# Substitutions in a minibinder against a Streptomyces ParB/Sulfiredoxin domain-containing protein

Target, a ParB/Sulfiredoxin domain-containing protein from Streptomyces: MNNQRTMSLAKLLREFAPVEQLQTPGHSWDTEAAWLKTNHPRRLARVRRSIERLGIEDPIQLCYGHPDCGTERHVVDGHHRIVIARDLGIKRLPVGDAWAPGADWFMGASDQLGDDPEEATP

Starting minibinder: SEELLEEMKEVAREIARGIVEKNIDDPEADPEFVLRDIRFDIFMTLKKEFPGVSAQDVVDVIKDVLRSDEDLLDKIAEIAERRRKKKEES

Predicted starting complex, target first:
Amino acid sequence: MNNQRTMSLAKLLREFAPVEQLQTPGHSWDTEAAWLKTNHPRRLARVRRSIERLGIEDPIQLCYGHPDCGTERHVVDGHHRIVIARDLGIKRLPVGDAWAPGADWFMGASDQLGDDPEEATP
Amino acid sequence: SEELLEEMKEVAREIARGIVEKNIDDPEADPEFVLRDIRFDIFMTLKKEFPGVSAQDVVDVIKDVLRSDEDLLDKIAEIAERRRKKKEES
């Protein structure tokens, strides 16, 4: 049985910013959700369908304020899963450290759930 | 945008190959740190060189390169095997 770390959605949203906030002050999780729904609607729909069938399998990859990646706590990978989790009322998500030496978020099988190119416009 | 994505992938592959080349003959190399350095250096470089591209697109490029570049993965596996043998000798 795998011991996977989890975090409450409420804590994640309170303590970790969407990564775009690092380049765009004021970019909130509400801003991120709206942006993804406008620009990545097909990817969101695919991720939603997968989460409804399988739950969230790939951990949200977090930066805990690593000096070399910016000092602010933020989400490195998993913005679609977070937005869908909030919409579906999922209370806890699996989490990981994006920059840990053993992290393998780049090689997971579930990359198929969210890695197709999106259309440029609706 | 497809041209831009391919340009990003090429930059990412060059970074990854460079890091692997620095480590391929280093008996102290740890494949977990090599992979971490690859992810990190690609992430920082692409965000700097392609400032109009979303961080999610940068992450997608990293995933694609490290998932699909068999030569790169073979070399990382070689580093891993050498490290395993060194630990057995210690």

Nothing here is measured in a lab: the structures and the effect of each substitution are computed predictions.

## The start of helix 3

The first mutant changes binder glutamine 56 to valine, where the glutamine rests against target Arg43 and His80. Predicted binding is about the same, so the starting design remains the parent, the sequence on which substitutions are made. Val56 only grazes those residues and their neighbours, which suggests that neither side chain contributes much in this pose.

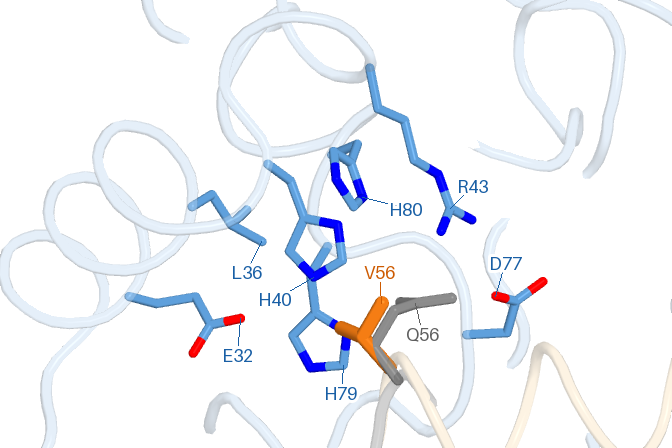
Glutamine 56 to valine near target Arg43, His79 and His80, with the old side chain gray, the new one orange and target residues blue. Only one of the repeated predictions is pictured each time, with dashes for its possible hydrogen bonds; some don't hold up in repeat predictions, and the text doesn't count them.

Next door, binder alanine 55, which touches only target Val19, goes to phenylalanine. This mutant is a better predicted binder and becomes the parent. Phe55 lies against target Val19, Glu20, Leu22 and Gln23. The ring probably buries surface that a methyl group cannot reach, outweighing the loss of contacts from binder Gln56 to target Arg43 and from binder Leu66 to target Phe106.

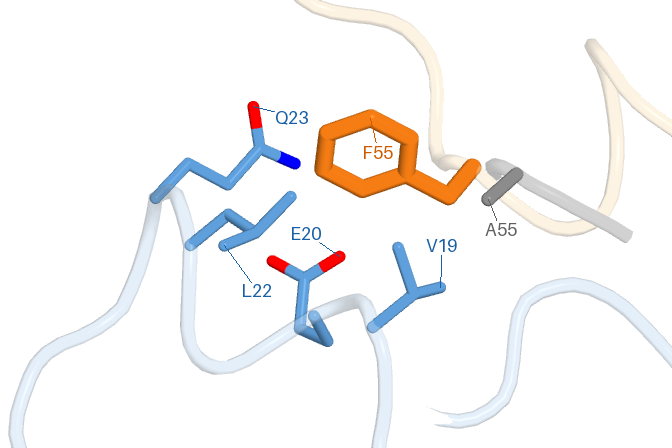
Alanine 55 to phenylalanine, with target Val19, Glu20, Leu22 and Gln23.

## Helix 2 and the adjoining face of helix 3

Binder lysine 47 to leucine replaces a side chain that hydrogen-bonds to target Gln23. The modelled interaction gets weaker, and the parent stays. The mutant has no reliable placement on the target, so its contacts cannot be read. A leucine side chain cannot make that hydrogen bond, which may be part of the cost.

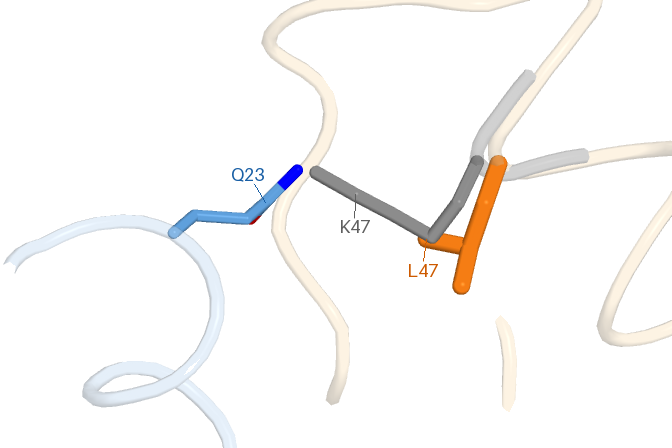
Lysine 47 to leucine, with target Gln23.

Three binder substitutions come together: glutamate 32 to histidine, phenylalanine 33 to tyrosine and lysine 63 to leucine. In the parent, Glu32 touches target Pro101 and Gly102, Phe33 touches target Pro101, and Lys63 forms a salt bridge with target Asp77 near the like charge of Arg81. The mutant is far less likely to bind, by the model, and is dropped. No trustworthy complex emerges. Losing the salt bridge is a plausible cause, but the three effects cannot be separated.

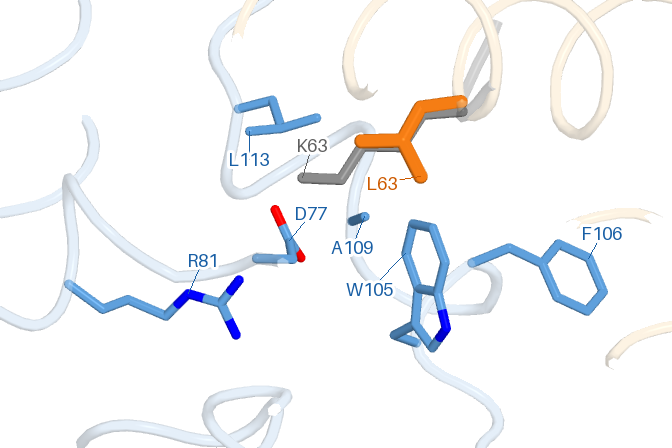
Lysine 63 to leucine, with target Asp77, Arg81, Trp105 and Phe106 among the residues drawn.

Another triple mutant changes binder glutamate 32 to alanine, arginine 39 to proline and glutamine 56 to valine. Glu32 sits against target Pro101 and Gly102, while Gln56 brushes the area around target His79. Arg39 hydrogen-bonds to the backbone of target Ala98, Ala100 and Ala103 and leans on Trp105. The modelled interaction gets stronger, and all three substitutions enter the parent.

The binder shifts on the target. Its Pro39 meets target Trp99 and Phe106, its Ala32 keeps target Pro101 and makes a backbone hydrogen bond with Gly102, and its Val56 settles on target His79. Binder Lys47 loses its bond to target Gln23. Proline usually strains a helix, but its compact ring suits aromatic neighbours, and shorter side chains may allow a closer approach. No single substitution can be credited, and Val56 alone makes no difference in the starting design.

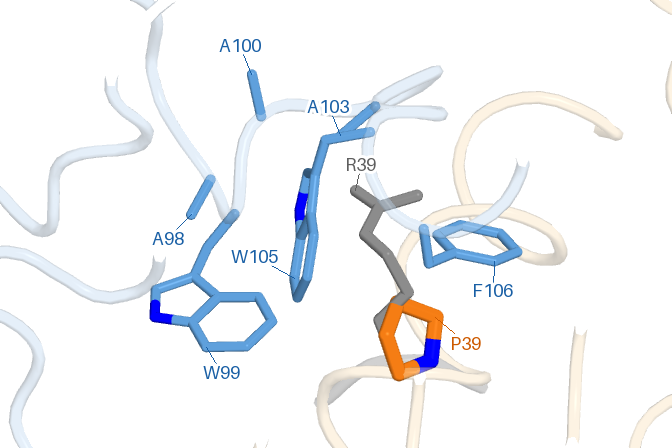
Arginine 39 to proline, with target Ala98, Trp99, Ala100, Ala103, Trp105 and Phe106.

## Hydrophobic positions on helix 3

Binder valine 59 to isoleucine is paired with glutamate 89 to alanine. Val59 contacts target Asp77 and Trp105, whereas Glu89, in helix 4, has no stable partner on the target. The result is a better predicted binder, and this becomes the parent. Ile59 keeps the same partners, and Ala89 stays off the target. Elsewhere, binder Leu5 and Val53 pick up target Pro122, while binder Arg67 loses a salt bridge to target Asp115. The extra carbon at 59 may fill the space beside the tryptophan better, though Ala89 could also matter, perhaps by favoring the helix.

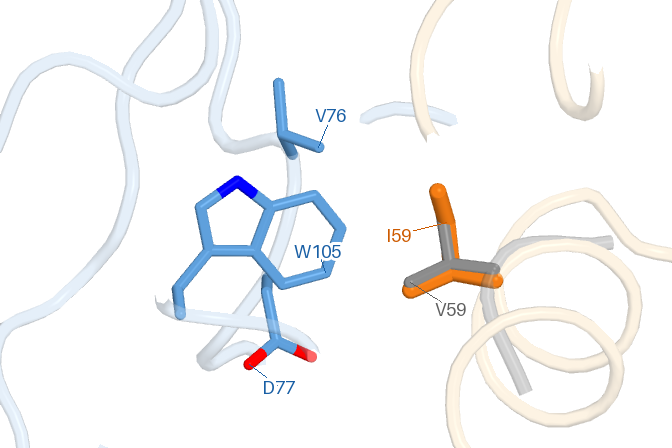
Valine 59 to isoleucine, with target Val76, Asp77 and Trp105.

Binder phenylalanine 55 to alanine removes the ring lying on target Val19, Glu20, Leu22 and Gln23. The mutant is a much poorer predicted binder and is set aside. Ala55 keeps the Val19 contact and a backbone hydrogen bond to Glu20 but loses the rest of the patch, and binder Leu5 and Val53 let go of target Pro122. Together with the earlier gain from the opposite substitution, this argues that the ring is an anchor.

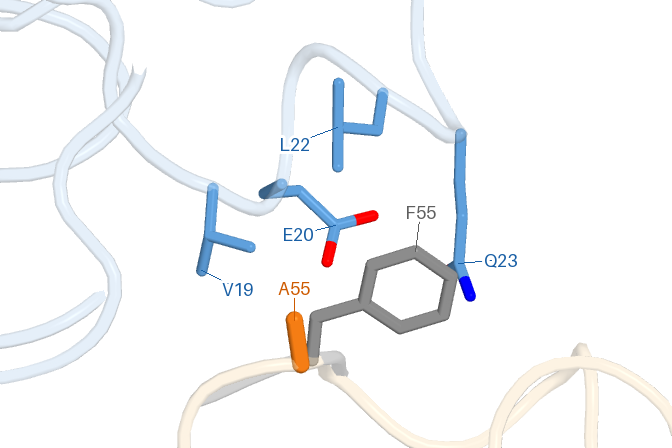
Phenylalanine 55 to alanine, with target Val19, Glu20, Leu22 and Gln23.

## Around target Trp99 and Trp105

The next mutant combines binder proline 39 to isoleucine, phenylalanine 40 to alanine and arginine 83 to tyrosine. Pro39 nestles among target Trp99, Trp105 and Phe106, Phe40 covers target Asp68 and Trp99, and Arg83 touches target Gly102. The modelled interaction gets much weaker, so the parent is kept. The model cannot place this mutant with confidence. Reshaping two residues that share target Trp99 could well spoil the fit, although Tyr83 cannot be ruled out.

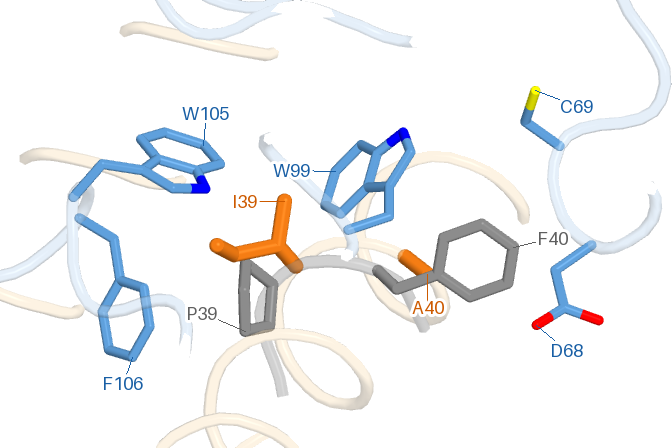
Proline 39 to isoleucine and phenylalanine 40 to alanine, laid onto the parent's pose, with target Asp68, Cys69, Trp99, Trp105 and Phe106.

Binder lysine 63 to arginine keeps the positive charge. The lysine bridges to target Asp77, lies along Trp105 and hydrogen-bonds to the backbone of Leu113, with target Arg43 and Arg81 close by. By the model, this mutant is much less likely to bind, and it is not kept. Arg63 retains the salt bridge and the nearby like charges but loses the close packing and the Leu113 bond. Binder Leu5 and Val53 also leave target Pro122. Charge alone seems insufficient here, and the broad guanidinium group may fit poorly where a slim lysine fits well.

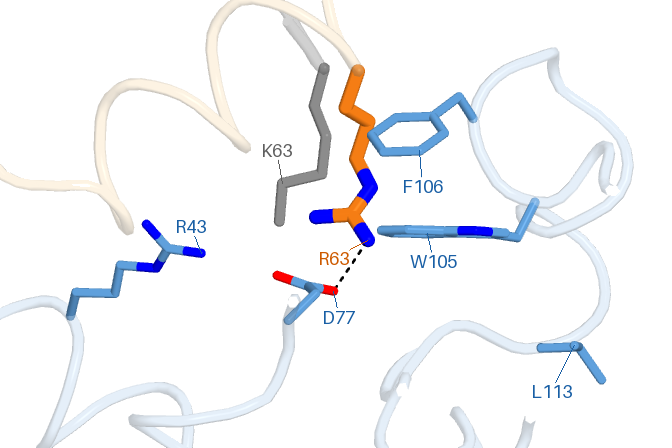
Lysine 63 to arginine, with target Arg43, Asp77, Trp105, Phe106 and Leu113.

## The N-terminus and the margins of the interface

Binder serine 1 to aspartate, leucine 4 to isoleucine and valine 53 to serine are made together. All three original residues meet target Pro122, Ser1 through a backbone hydrogen bond, and the backbone of Val53 also bonds to target Gln23. This is a far poorer predicted binder, and the parent is unchanged. None of the new residues holds a lasting contact, and binder Leu5, Phe40 and Ser54 lose target Pro122, Asp68 and Trp35, respectively. The nonpolar cradle around the proline appears to come apart, but no one substitution can be blamed.

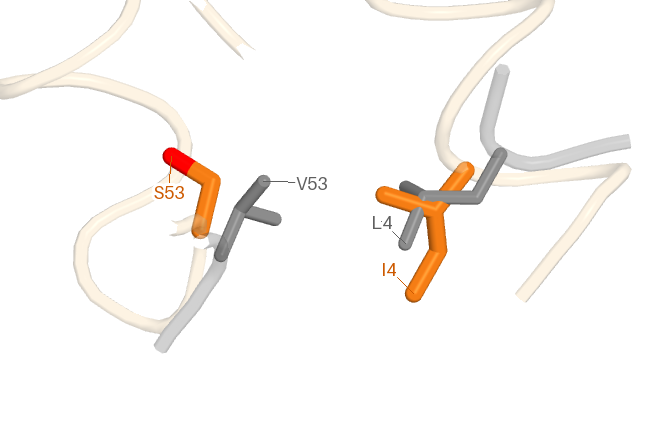
Valine 53 to serine and leucine 4 to isoleucine, with the old binder laid onto the new pose and no target residue close enough to draw.

Binder lysine 47 to leucine returns, now with aspartate 64 to glutamate. Neither original residue has a persistent target contact in this parent. The modelled interaction gets far weaker, and the pair is dropped. The new side chains also stay off the target, yet binder Leu5 and Val53 lose target Pro122 and binder Lys63 packs less closely on target Asp77. The effect seems indirect, and the contacts do not reveal its source.

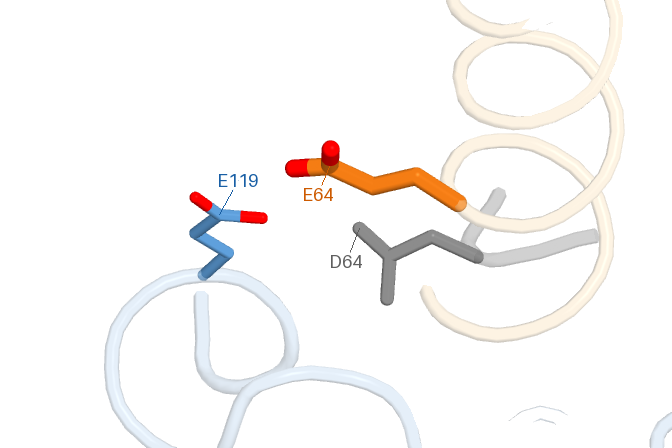
Aspartate 64 to glutamate, with target Glu119.

## Facing the target from Val19 to Gln23

One mutant joins binder phenylalanine 55 to alanine with valine 58 to lysine. Phe55 covers the target patch from Val19 to Gln23, while Val58 makes no regular contact. It is less likely to bind, by the model, and the parent stands. Ala55 reaches only target Val19 and Glu20, Lys58 hydrogen-bonds to target Gln23, and binder Ala32 loses target Pro101 and Gly102. The drop is smaller than with Ala55 alone, so the lysine may partly compensate when the ring is absent.

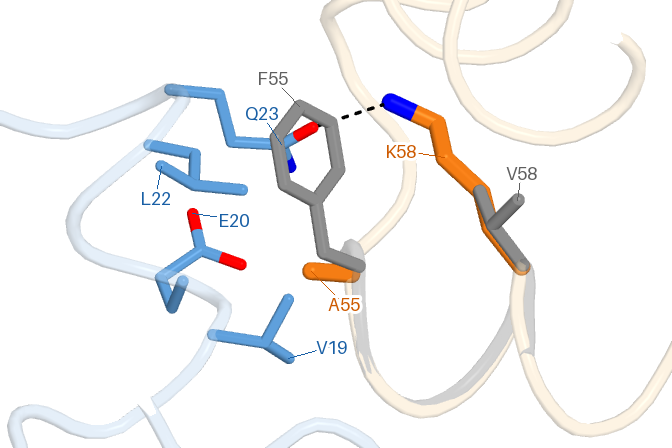
Phenylalanine 55 to alanine and valine 58 to lysine, with target Val19, Glu20, Leu22 and Gln23.

Binder lysine 47 to leucine is then made alone in this parent, where the lysine has no fixed target partner. The mutant is a much poorer predicted binder and is discarded. Leu47 finds no partner either, while binder Pro39 loses target Trp105 and binder Leu5 and Val53 lose target Pro122. Leucine therefore costs predicted binding whether or not the lysine bonds to target Gln23, so that bond cannot be the whole explanation. The local contacts offer no other.

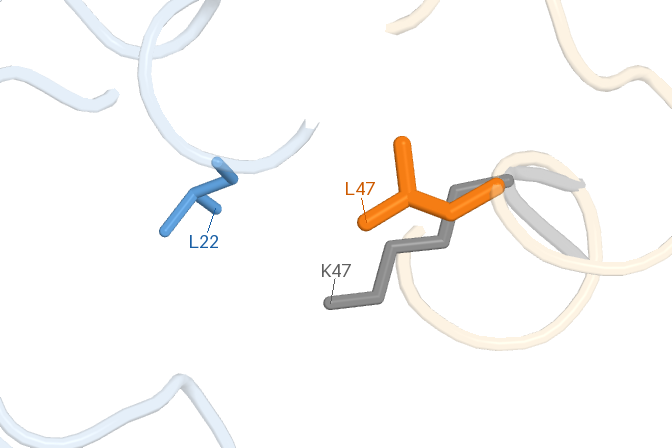
Lysine 47 to leucine, with target Leu22.

Binder glutamate 28 to lysine, at a loop position with no settled target contact, accompanies phenylalanine 55 to alanine, which takes the ring off target Val19, Glu20, Leu22 and Gln23. The modelled interaction is much weaker, and neither is kept. Lys28 stays clear of the target, and Ala55 retains only target Val19 and the backbone bond to Glu20. Ala55 alone causes a similarly large drop, so the charge reversal is not needed to explain this one.

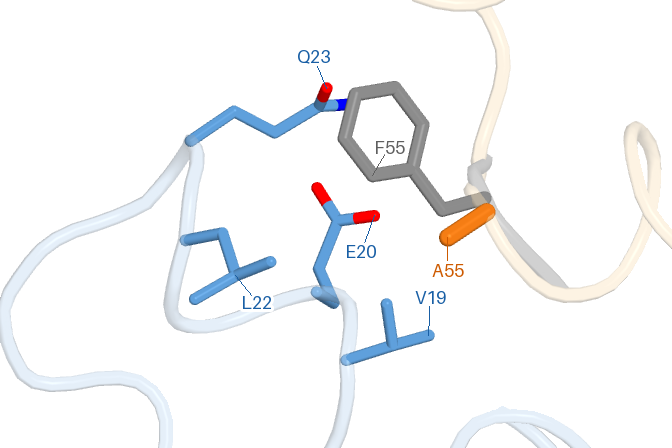
Phenylalanine 55 to alanine, with target Val19, Glu20, Leu22 and Gln23.

Binder valine 58 to lysine is next made by itself, at a position that keeps no contact with the target. This gives a poorer predicted binder, so the parent remains. Lys58 again hydrogen-bonds to target Gln23, and binder Phe43 and Lys63 gain target Val19 and Phe106, respectively. These added contacts do not explain the loss. Perhaps the valine supports the binder's own packing, which an exposed hydrogen bond would not repay.

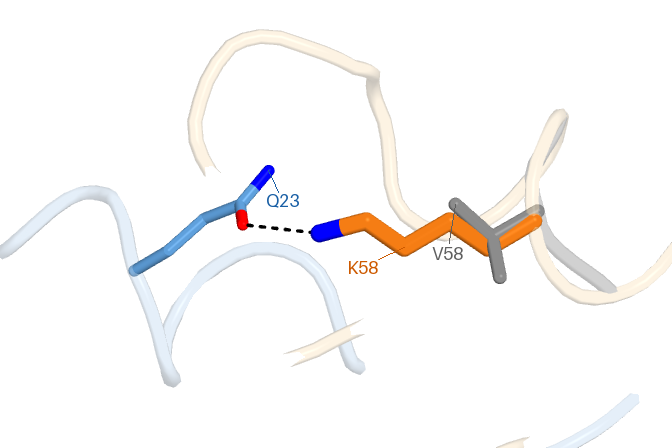
Valine 58 to lysine, with target Gln23.

Binder valine 58 to lysine is also combined with leucine 72 to isoleucine in helix 4, where neither original residue engages the target consistently. The mutant is far less likely to bind, by the model, and is not carried forward. Lys58 still reaches target Gln23 and Ile72 touches nothing on the target, but binder Leu5 and Val53 lose target Pro122 and binder Lys63 loses its bond to target Leu113. The drop exceeds that of Lys58 alone, suggesting an added cost from isoleucine, whose branched shape may disturb helix packing.

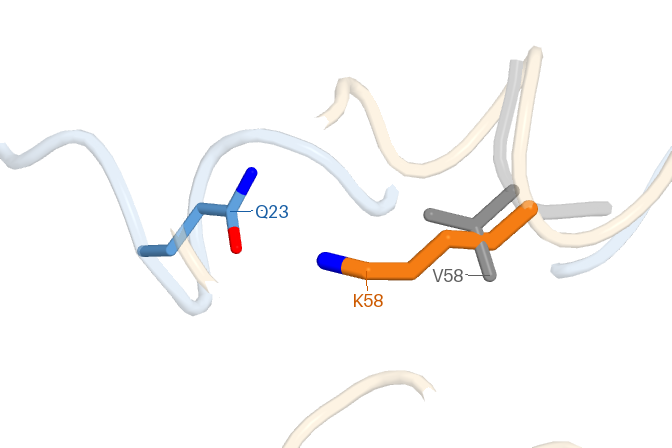
Valine 58 to lysine, with target Gln23.

## The interface as a whole

The best design carries glutamate 32 to alanine, arginine 39 to proline, alanine 55 to phenylalanine, glutamine 56 to valine, valine 59 to isoleucine and glutamate 89 to alanine. It is a far better predicted binder than the starting design, with a confidently modelled interface.

Its sequence: SEELLEEMKEVAREIARGIVEKNIDDPEADPAFVLRDIPFDIFMTLKKEFPGVSFVDVIDVIKDVLRSDEDLLDKIAEIAERRRKKKEAS

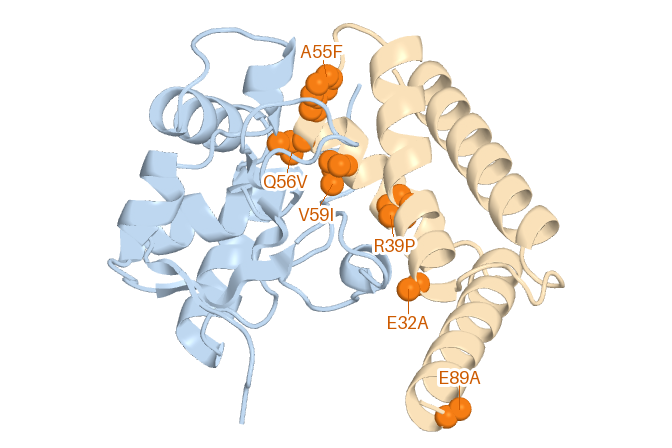
The final complex, with the target pale blue, the binder pale orange and the side chains that differ from the start as orange spheres.

The predictions favor a large aromatic side chain at binder position 55, covering target Val19, Glu20, Leu22 and Gln23. They also favor lysine at 63, which pairs with target Asp77 while fitting against Trp105 and the Leu113 backbone. Single substitutions support both choices.

Evidence from combined substitutions favors nonpolar packing on target Trp99, Trp105 and Phe106, supplied by binder Pro39, Phe40 and Ile59, with small Ala32 against target Pro101 and Val56 on target His79. Binder Leu4, Leu5 and Val53 enclose target Pro122, a contact that fades in many poorer predicted binders. That proline ends the target sequence shown and may be mobile, so its role is less certain.

The predictions argue against alanine at binder position 55, arginine at 63, leucine at 47 and lysine in place of Val58. Keeping a charge or adding a hydrogen bond does not ensure a stronger modelled interaction, and positions with no lasting target contact still need to be changed with care.